User: The target is a YtkA-like domain-containing protein from Bacillaceae.

Target sequence: MGGNIMRKLTNMIMTSFLFFFVSACQSPSSHHEHMKGQEEFLDVSVKLNPKEIEAGVSFSIQLHITQMDNDINHADDVRIDVWKDGEESEKETYEATYDGKGMYVVDLMLEESGSYKVMYHVTAKEQHVMNEVPLTVQEGN

Starting minibinder: QDKDVKVYEATFKDGTILYLVLKKSGQLNVLDKKPKGYSIKKKIKHPKEPNYEDLDPEAKELYRLTQ

A model of the two together, with the target as the first chain:
């Protein structure tokens, strides 16, 4: 629990700090919604399509973003970082496309089989939400 | 709201204070205001002068990653 959580926490803090700071400067606006948004935590669930990922074959990463089980249709920013284990310095960043009903989708293809990490970053309702999840890419044929 | 969360107060090098809400799933929500109805489990401060090698493991990791 400790090591993995601390690493996720620390990586997210660095990224979140930069994005959060910039967003605050560029979107001074919010009224009532700003205050309400932080009182209820966002939830993000991740699905792969297809569930089994093969090297050299396109797939999608789908993020479902909700607040109190209500779809978030207008997230300010939704991105993911993808890297092979041990190669975080060579991560690639993808911007998700909104696909309706609170779903945000990234289409991608990975050339090499192996163990990867996916870290998502969501900005919505004056919150920044992140998590790091594993992704296994099977050998292609 | 998810009642099985841990809330941390983090103070960064530039004095910014953020509230880190860690869910059981591992998801982290970062807020600039303390969430109402939740106690702070731990306050995390970026060390300014302390001997780095004498920090506890969690503080060392946080310090390293906030560079």
């Amino acid at each position: 629990m400790g090591g993995n959580i601390m690493r996720k926490l620390t990586n997210m803090i660095m990224t979140s700090f930069l994005f959060f700071f910039v967003s605050a400067c560029q979107s001074p606006s919010s009224h009532h919604e700003h205050m309400k948004g932080q009182e209820e935590f966002l939830d993000v669930s991740v699905k792969l399509n297809p569930k089994e990922i093969e090297a050299g074959v396109s797939f999608s990463i789908q993020l479902h973003i909700t607040q109190m089980d209500n779809d978030i249709n207008h997230a300010d920013d939704v991105r993911i970082d993808v890297w092979k284990d041990g190669e975080e310095s060579e991560k690639e960043t993808y911007e998700a496309t909104y696909d309706g009903k609170g779903m945000y989708v990234v289409d991608l293809m990975l050339e090499e089989s192996g163990s990867y990490k996916v870290m998502y970053h969501v900005t919505a309702k004056e919150q920044h939400v992140m998590n790091e999840v594993p992704l296994t890419v099977q050998e292609g044929n | 709201q998810d009642k099985d969360v841990k809330v941390y107060e983090a103070t960064f090098k530039d004095g910014t204070i953020l509230y880190l809400v860690l869910k059981k799933s591992g998801q982290l929500n970062v807020l600039d205001k303390k969430p109402k109805g939740y106690s702070i489990k731990k306050k995390i401060k970026h060390p300014k002068e302390p001997n780095y090698e004498d920090l506890d493991p969690e503080a060392k990791e946080l310090y390293r990653l906030t560079q």

Expert: All the structures and binding changes here are computed predictions, not observations.

User: The first step gives the binder tryptophan in place of Gln1 and threonine in place of Gly26. Gln1 touches the target's Glu40 and Phe41; Gly26 grazes its Met130 and Asn131.

Expert: Computed binding goes down sharply. Trp1 instead makes a backbone hydrogen bond to target Gln38, and binder Lys23 loses its bond to target Leu42. The added bulk may displace the binder.

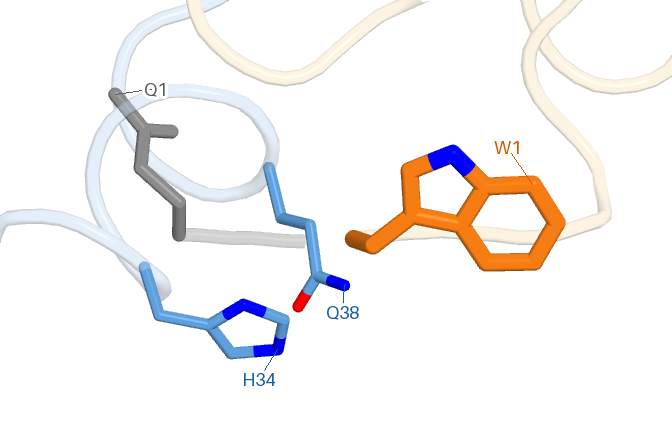
Tryptophan in place of Gln1 near His34 and Gln38, with the old side chain gray, the new orange and target residues blue. Only one of the repeated predictions is pictured each time, with dashes for its possible hydrogen bonds; the text follows the consensus of the predictions, so the two can differ.

User: What about leucine in place of Asp14, which is off the interface, and isoleucine in place of Leu28, which touches target Met130 and pairs with its backbone?

Expert: Predicted binding is about unchanged, so the start remains the incumbent. Ile28 keeps both interactions and reaches target Leu9, while Gln1 loses contacts.

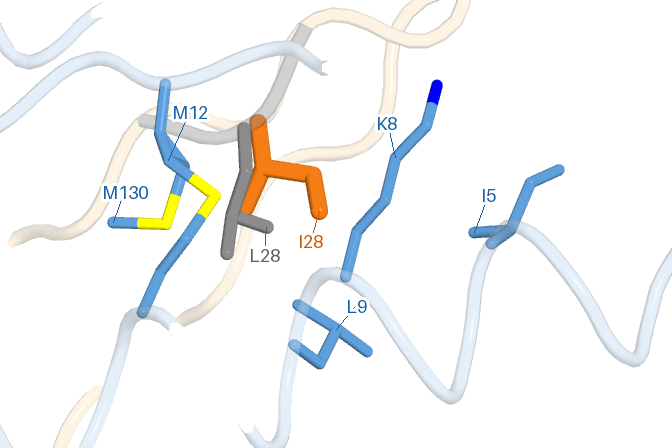
Isoleucine in place of Leu28, with target Leu9 and Met130.

User: And lysine in place of Leu18, which brushes target Phe17, with serine in place of Lys24, which has no steady partner?

Expert: This design is predicted to bind more tightly and becomes the incumbent. Neither new residue holds a target contact, so the contacts don't explain the gain.

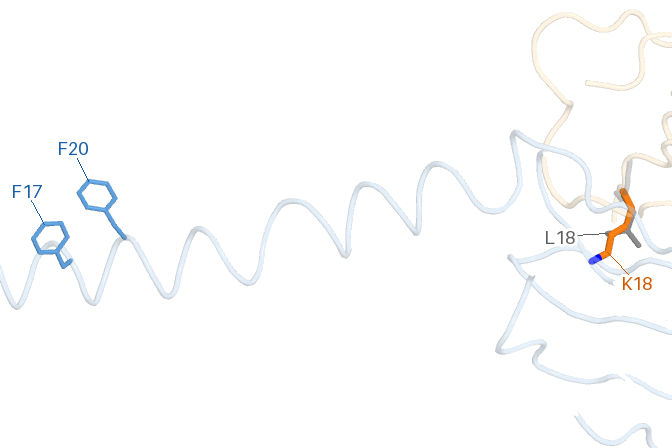
Lysine in place of Leu18, with target Phe17 and Phe20.

User: Next come phenylalanine in place of Gln27 and glutamate in place of Lys33. Gln27 hydrogen-bonds to the target backbone at Leu42 and Val44; Lys33 is now free.

Expert: It is far less likely to bind, by the model, which cannot place it reliably. A ring unable to make glutamine's hydrogen bonds is a plausible cause.

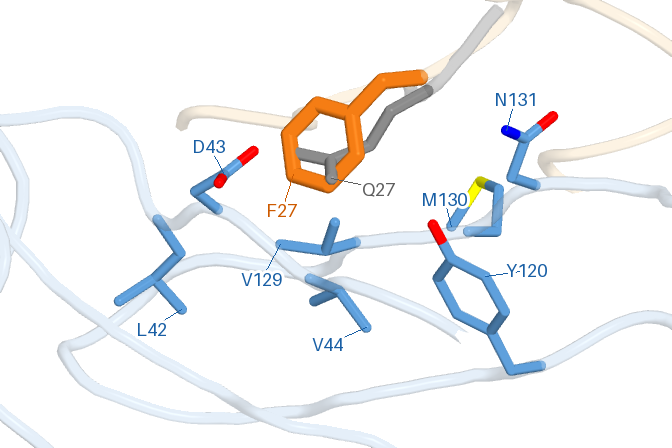
Phenylalanine in place of Gln27, overlaid on the earlier pose by target Leu42, Val44 and Tyr120.

User: What of isoleucine in place of Leu28, against target Met130, with glutamate in place of Arg64, which forms a salt bridge with target Glu132?

Expert: Computed binding goes down. Ile28 keeps only the backbone pairing, and the salt bridge disappears. The charge reversal may contribute.

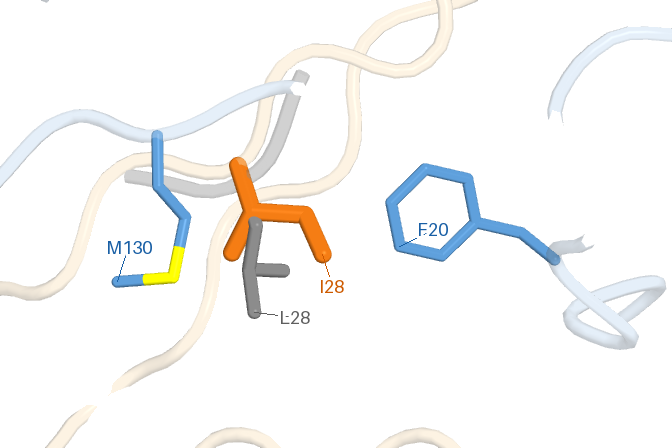
Isoleucine in place of Leu28, with target Phe20 and Met130.

User: Suppose we put glutamine in place of Lys23, the partner of target Asp43, and histidine in place of Asn29, which hydrogen-bonds to target Leu42 and Gln127?

Expert: The design is predicted to bind much more weakly. His29 keeps the Leu42 bond, but the Gln127 bond and Asp43 salt bridge go, and binder Leu31 and Pro35 leave target Phe41. The polar pairings probably help seat the binder.

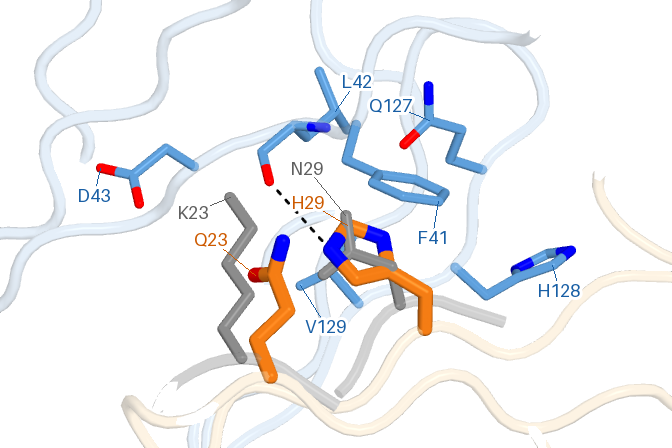
Histidine in place of Asn29 and glutamine in place of Lys23, with target Leu42, Asp43 and Gln127.

User: How about alanine in place of both Leu31, which rests against target Phe41 and Gln127, and Leu65, which skims target Met119, Met130 and Glu132?

Expert: Computed binding goes down steeply. Ala31 loses its contacts, probably because a methyl group cannot reach them.

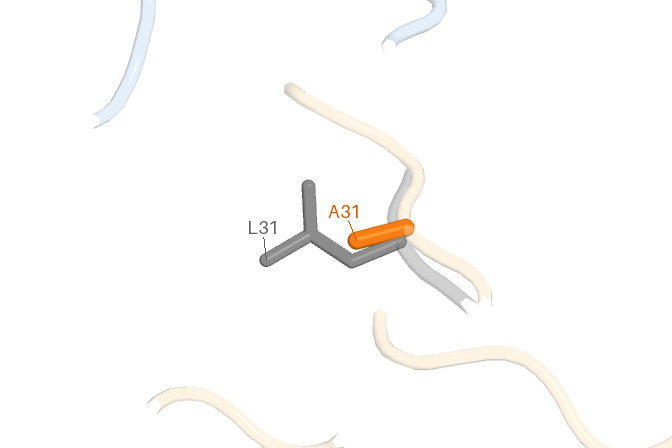
Alanine in place of Leu31, with no target residue close enough to draw.

User: Now take leucine in place of Val5 and tyrosine in place of Leu31. Both old residues touch target Phe41.

Expert: By the model, this is much less likely to bind, and no dependable complex emerges. The larger side chains may crowd Phe41.

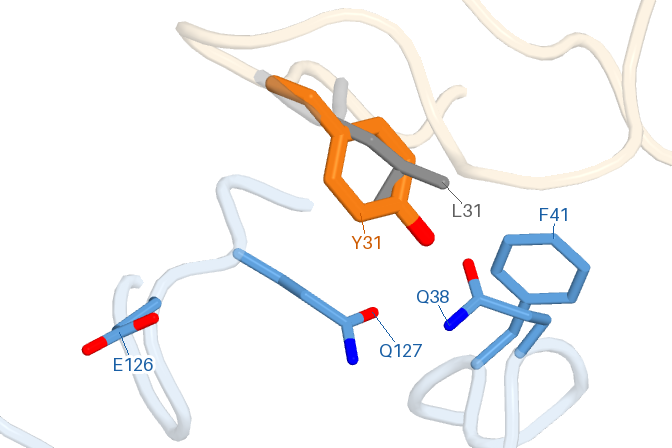
Tyrosine in place of Leu31, with target Phe41 and Gln127.

User: And histidine in place of Val5, beside target Phe41, with alanine in place of Gly26, lightly touching target Met130 and Asn131?

Expert: It is predicted to bind more weakly. Both positions keep their contacts, but binder Ser25 and Gln27 let go of Asn131. Perhaps this spot has little room beyond glycine.

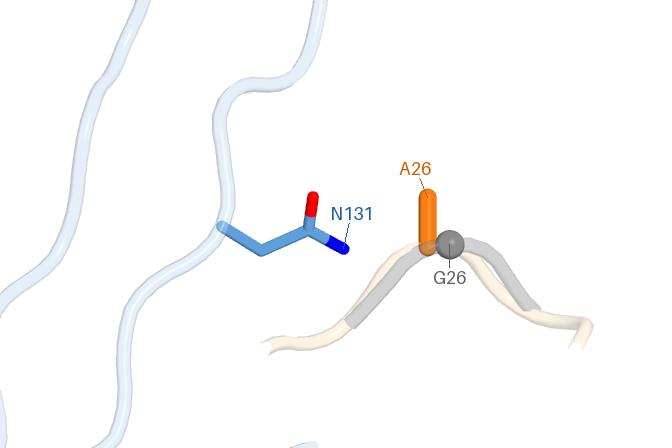
Alanine in place of Gly26, with target Asn131.

User: What about arginine in place of Gln27, bonded to the target's Leu42 and Val44, with isoleucine in place of Leu28, paired with its Met130?

Expert: Computed binding goes down a long way. Arg27 gains a salt bridge to target Asp43, but those hydrogen bonds and the Met130 pairing vanish. Arginine may be too long to keep the strands together.

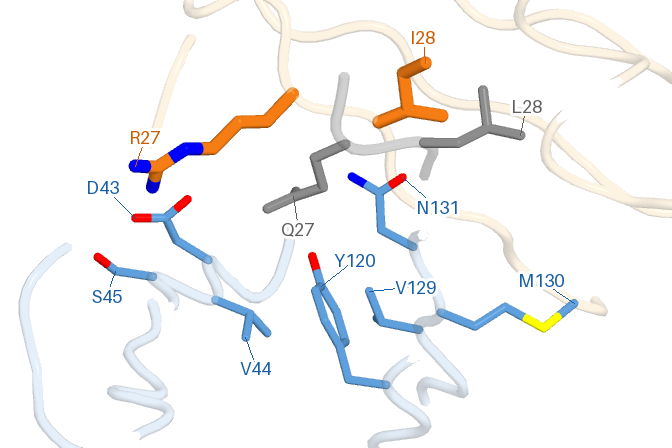
Arginine in place of Gln27 and isoleucine in place of Leu28, with target Asp43, Val44 and Met130.

User: The next step puts arginine in place of Glu9, on the binder's first strand, and phenylalanine in place of Asp56, on its helix. Neither old residue steadily touches the target.

Expert: The result is more likely to bind, by the model, and becomes the incumbent. Phe56 lies against target Met119, Met130, Asn131 and Glu132. Binder Tyr52 reaches target His128 and Met130, and Glu53 pairs with target Lys91, though Arg64 loses its salt bridge. Covering the greasy methionines probably helps, but Arg9, still making no contact, could contribute.

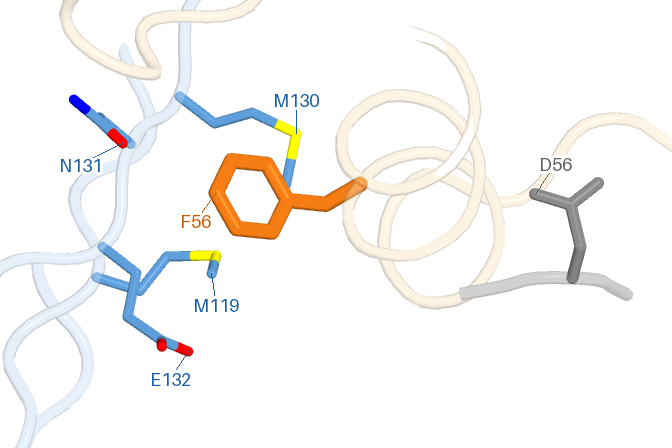
Phenylalanine in place of Asp56, with target Met119, Met130, Asn131 and Glu132.

User: What of lysine in place of Leu28 and glycine in place of Val30, which pair with the target backbone at Met130 and His128 respectively?

Expert: Predicted binding is far weaker. The pairing survives, but binder Tyr52, Glu53 and Phe56 each lose a contact. The old nonpolar side chains may support the helix.

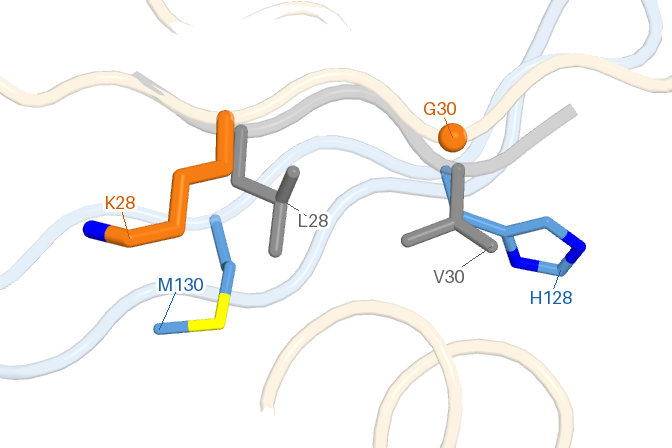
Lysine in place of Leu28 and glycine in place of Val30, with target His128 and Met130.

User: And serine in place of Phe56, which covers the target's methionines, with isoleucine in place of Tyr63, which has no target partner?

Expert: Computed binding goes down heavily. Ser56, probably too small and polar, makes no lasting contact, and Glu53 loses its salt bridge.

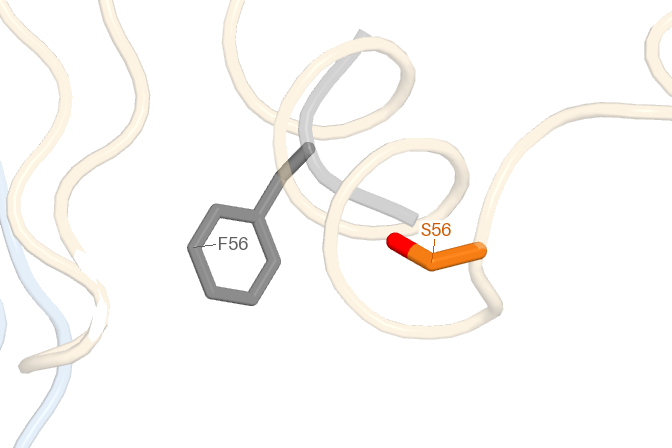
Serine in place of Phe56, with no target residue within drawing range.

User: Next are threonine in place of Ser25 and glutamine in place of Val30, whose backbones bond to target Asn131 and His128 respectively.

Expert: This is predicted to bind much more weakly. Both bonds persist, yet Tyr52 leaves target Met130 and Glu53 leaves target Lys91, again suggesting that valine helps position the helix.

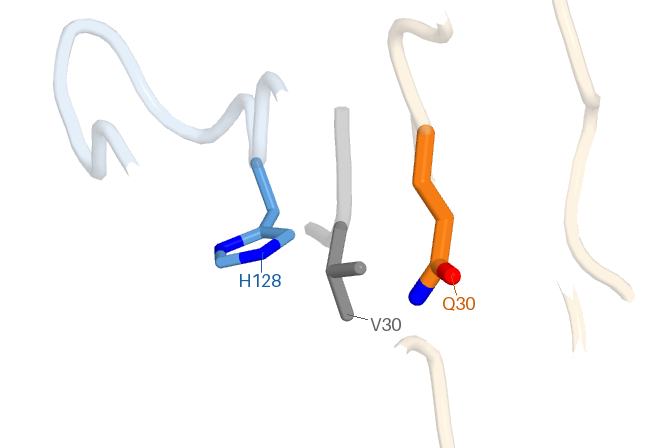
Glutamine in place of Val30, with target His128.

User: How about phenylalanine in place of Tyr38, touching target Gln38 and Phe41, and aspartate in place of Phe56, on the methionine patch?

Expert: It is far less likely to bind, by the model. Phe38 keeps only Phe41, while Asp56 and Tyr52 come off the target. A carboxylate presumably suits the patch poorly.

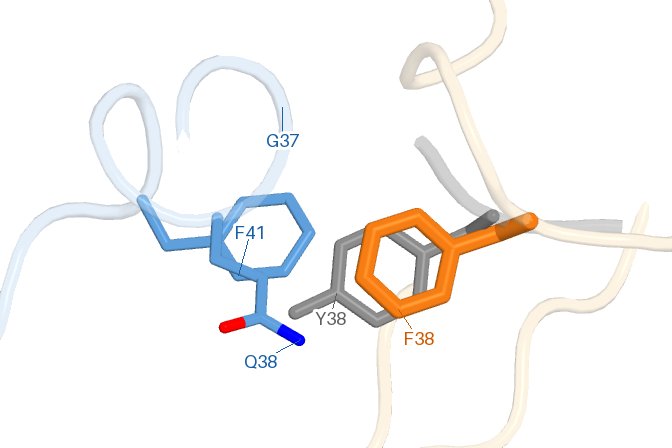
Phenylalanine in place of Tyr38, with target Gln38 and Phe41.

User: What about glutamate in place of Asp2, near the like-charged target Glu33, and histidine in place of Phe56, on that same patch?

Expert: Computed binding goes down sharply. Glu2 reaches target Phe41, but His56, Tyr52 and Glu53 all disengage. A polar ring seems a poor substitute for phenylalanine.

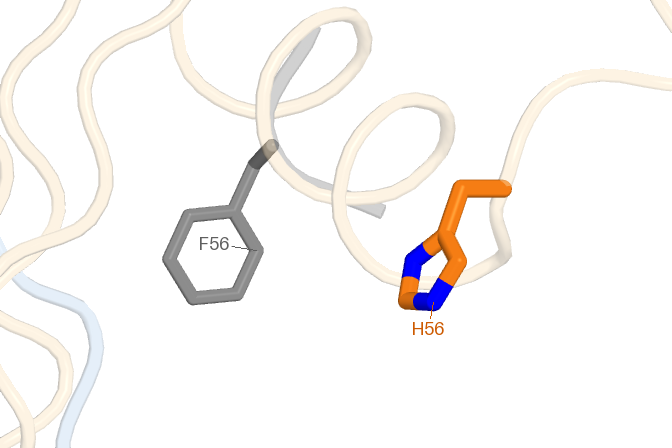
Histidine in place of Phe56, with no target residue near enough to show.

User: And threonine in place of Val30, paired with target His128, plus arginine in place of Phe56, over the methionines?

Expert: Much weaker binding is predicted. Thr30 keeps the pairing. Arg56 touches target Met119 and forms a salt bridge with Glu88, which apparently cannot replace the ring's broader coverage.

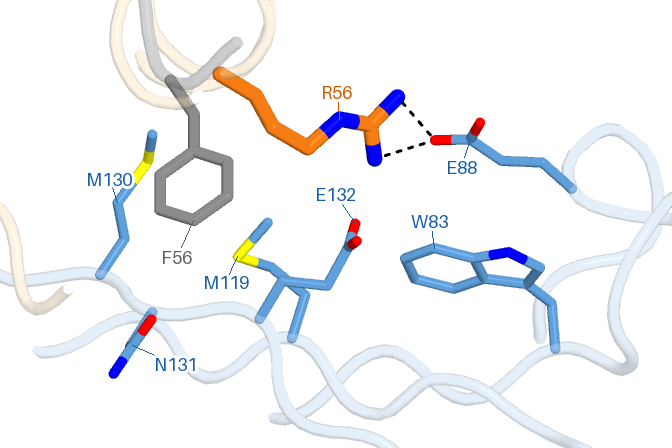
Arginine in place of Phe56, with target Glu88, Met119 and Met130.

User: Now consider isoleucine in place of Leu28, against target Met130, and valine in place of Lys60, which grazes target Asn131.

Expert: The design is less likely to bind, by the model. Ile28 keeps its interactions and Val60 loses only a glancing one, so the contacts offer little explanation.

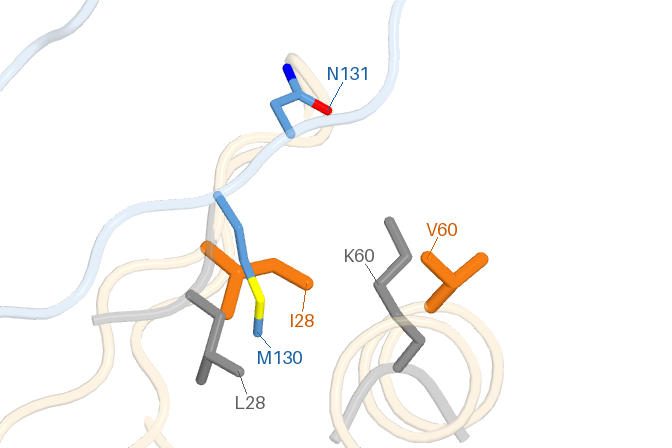
Isoleucine in place of Leu28 and valine in place of Lys60, with target Met130 and Asn131.

User: What of methionine in place of Leu31, against target Phe41 and Gln127, and histidine in place of Tyr38, against target Gln38 and Phe41?

Expert: Computed binding holds about level, and the incumbent stays. His38 retains Phe41, and Met31 keeps leucine's contacts, probably because it is similarly sized and nonpolar.

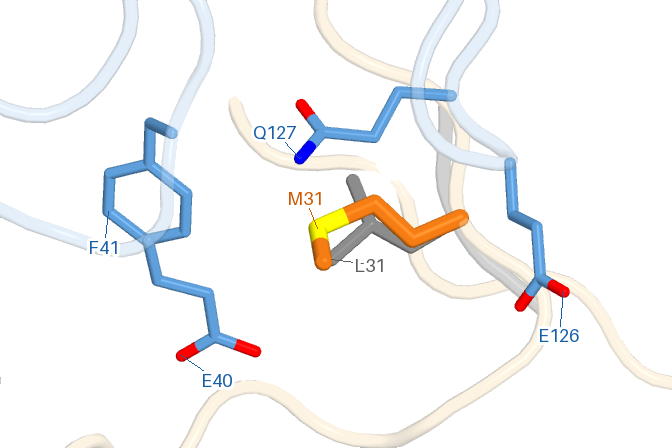
Methionine in place of Leu31, with target Phe41 and Gln127.

User: Which design is best overall?

Expert: The one carrying Arg9, Lys18, Ser24 and Phe56. It is predicted to bind far more tightly than the start, with a confidently modelled interface.

Its sequence: QDKDVKVYRATFKDGTIKYLVLKSSGQLNVLDKKPKGYSIKKKIKHPKEPNYEDLFPEAKELYRLTQ

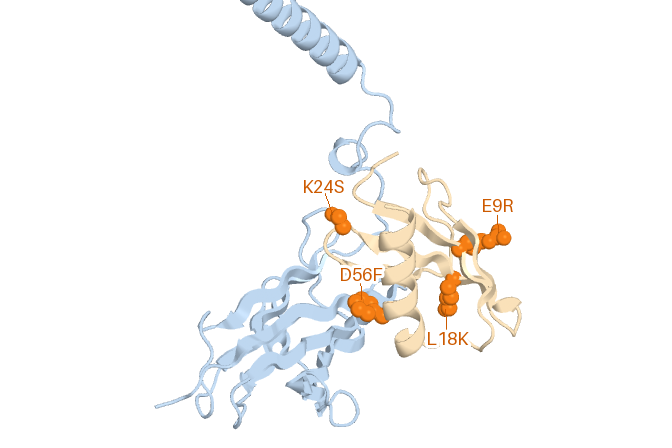
The final complex, with the target pale blue, the binder pale orange and the changed side chains as orange spheres.

User: What does this target want from a binder?

Expert: The mutations come in pairs, so individual roles are inferred. The predictions favor a binder strand paired with target His128 and Met130, with nonpolar Leu28 and Val30 and a compact Gly26. Beside it, the amides of Gln27 and Asn29 hydrogen-bond to the target around Leu42, and positive Lys23 meets its Asp43.

Target Phe41 suits a medium-sized nonpolar side chain at binder position 31, leucine or methionine, with Val21, Pro35 and a ring at 38 nearby. The target's Met119 and Met130 suit a hydrophobic ring at binder position 56, supported by Tyr52 and by Glu53's salt bridge to target Lys91.

The predictions disfavor polar or charged residues at 56, glycine or polar residues at 30, alanine or tyrosine at 31, and giving up Gln27's hydrogen bonds, even for a salt bridge.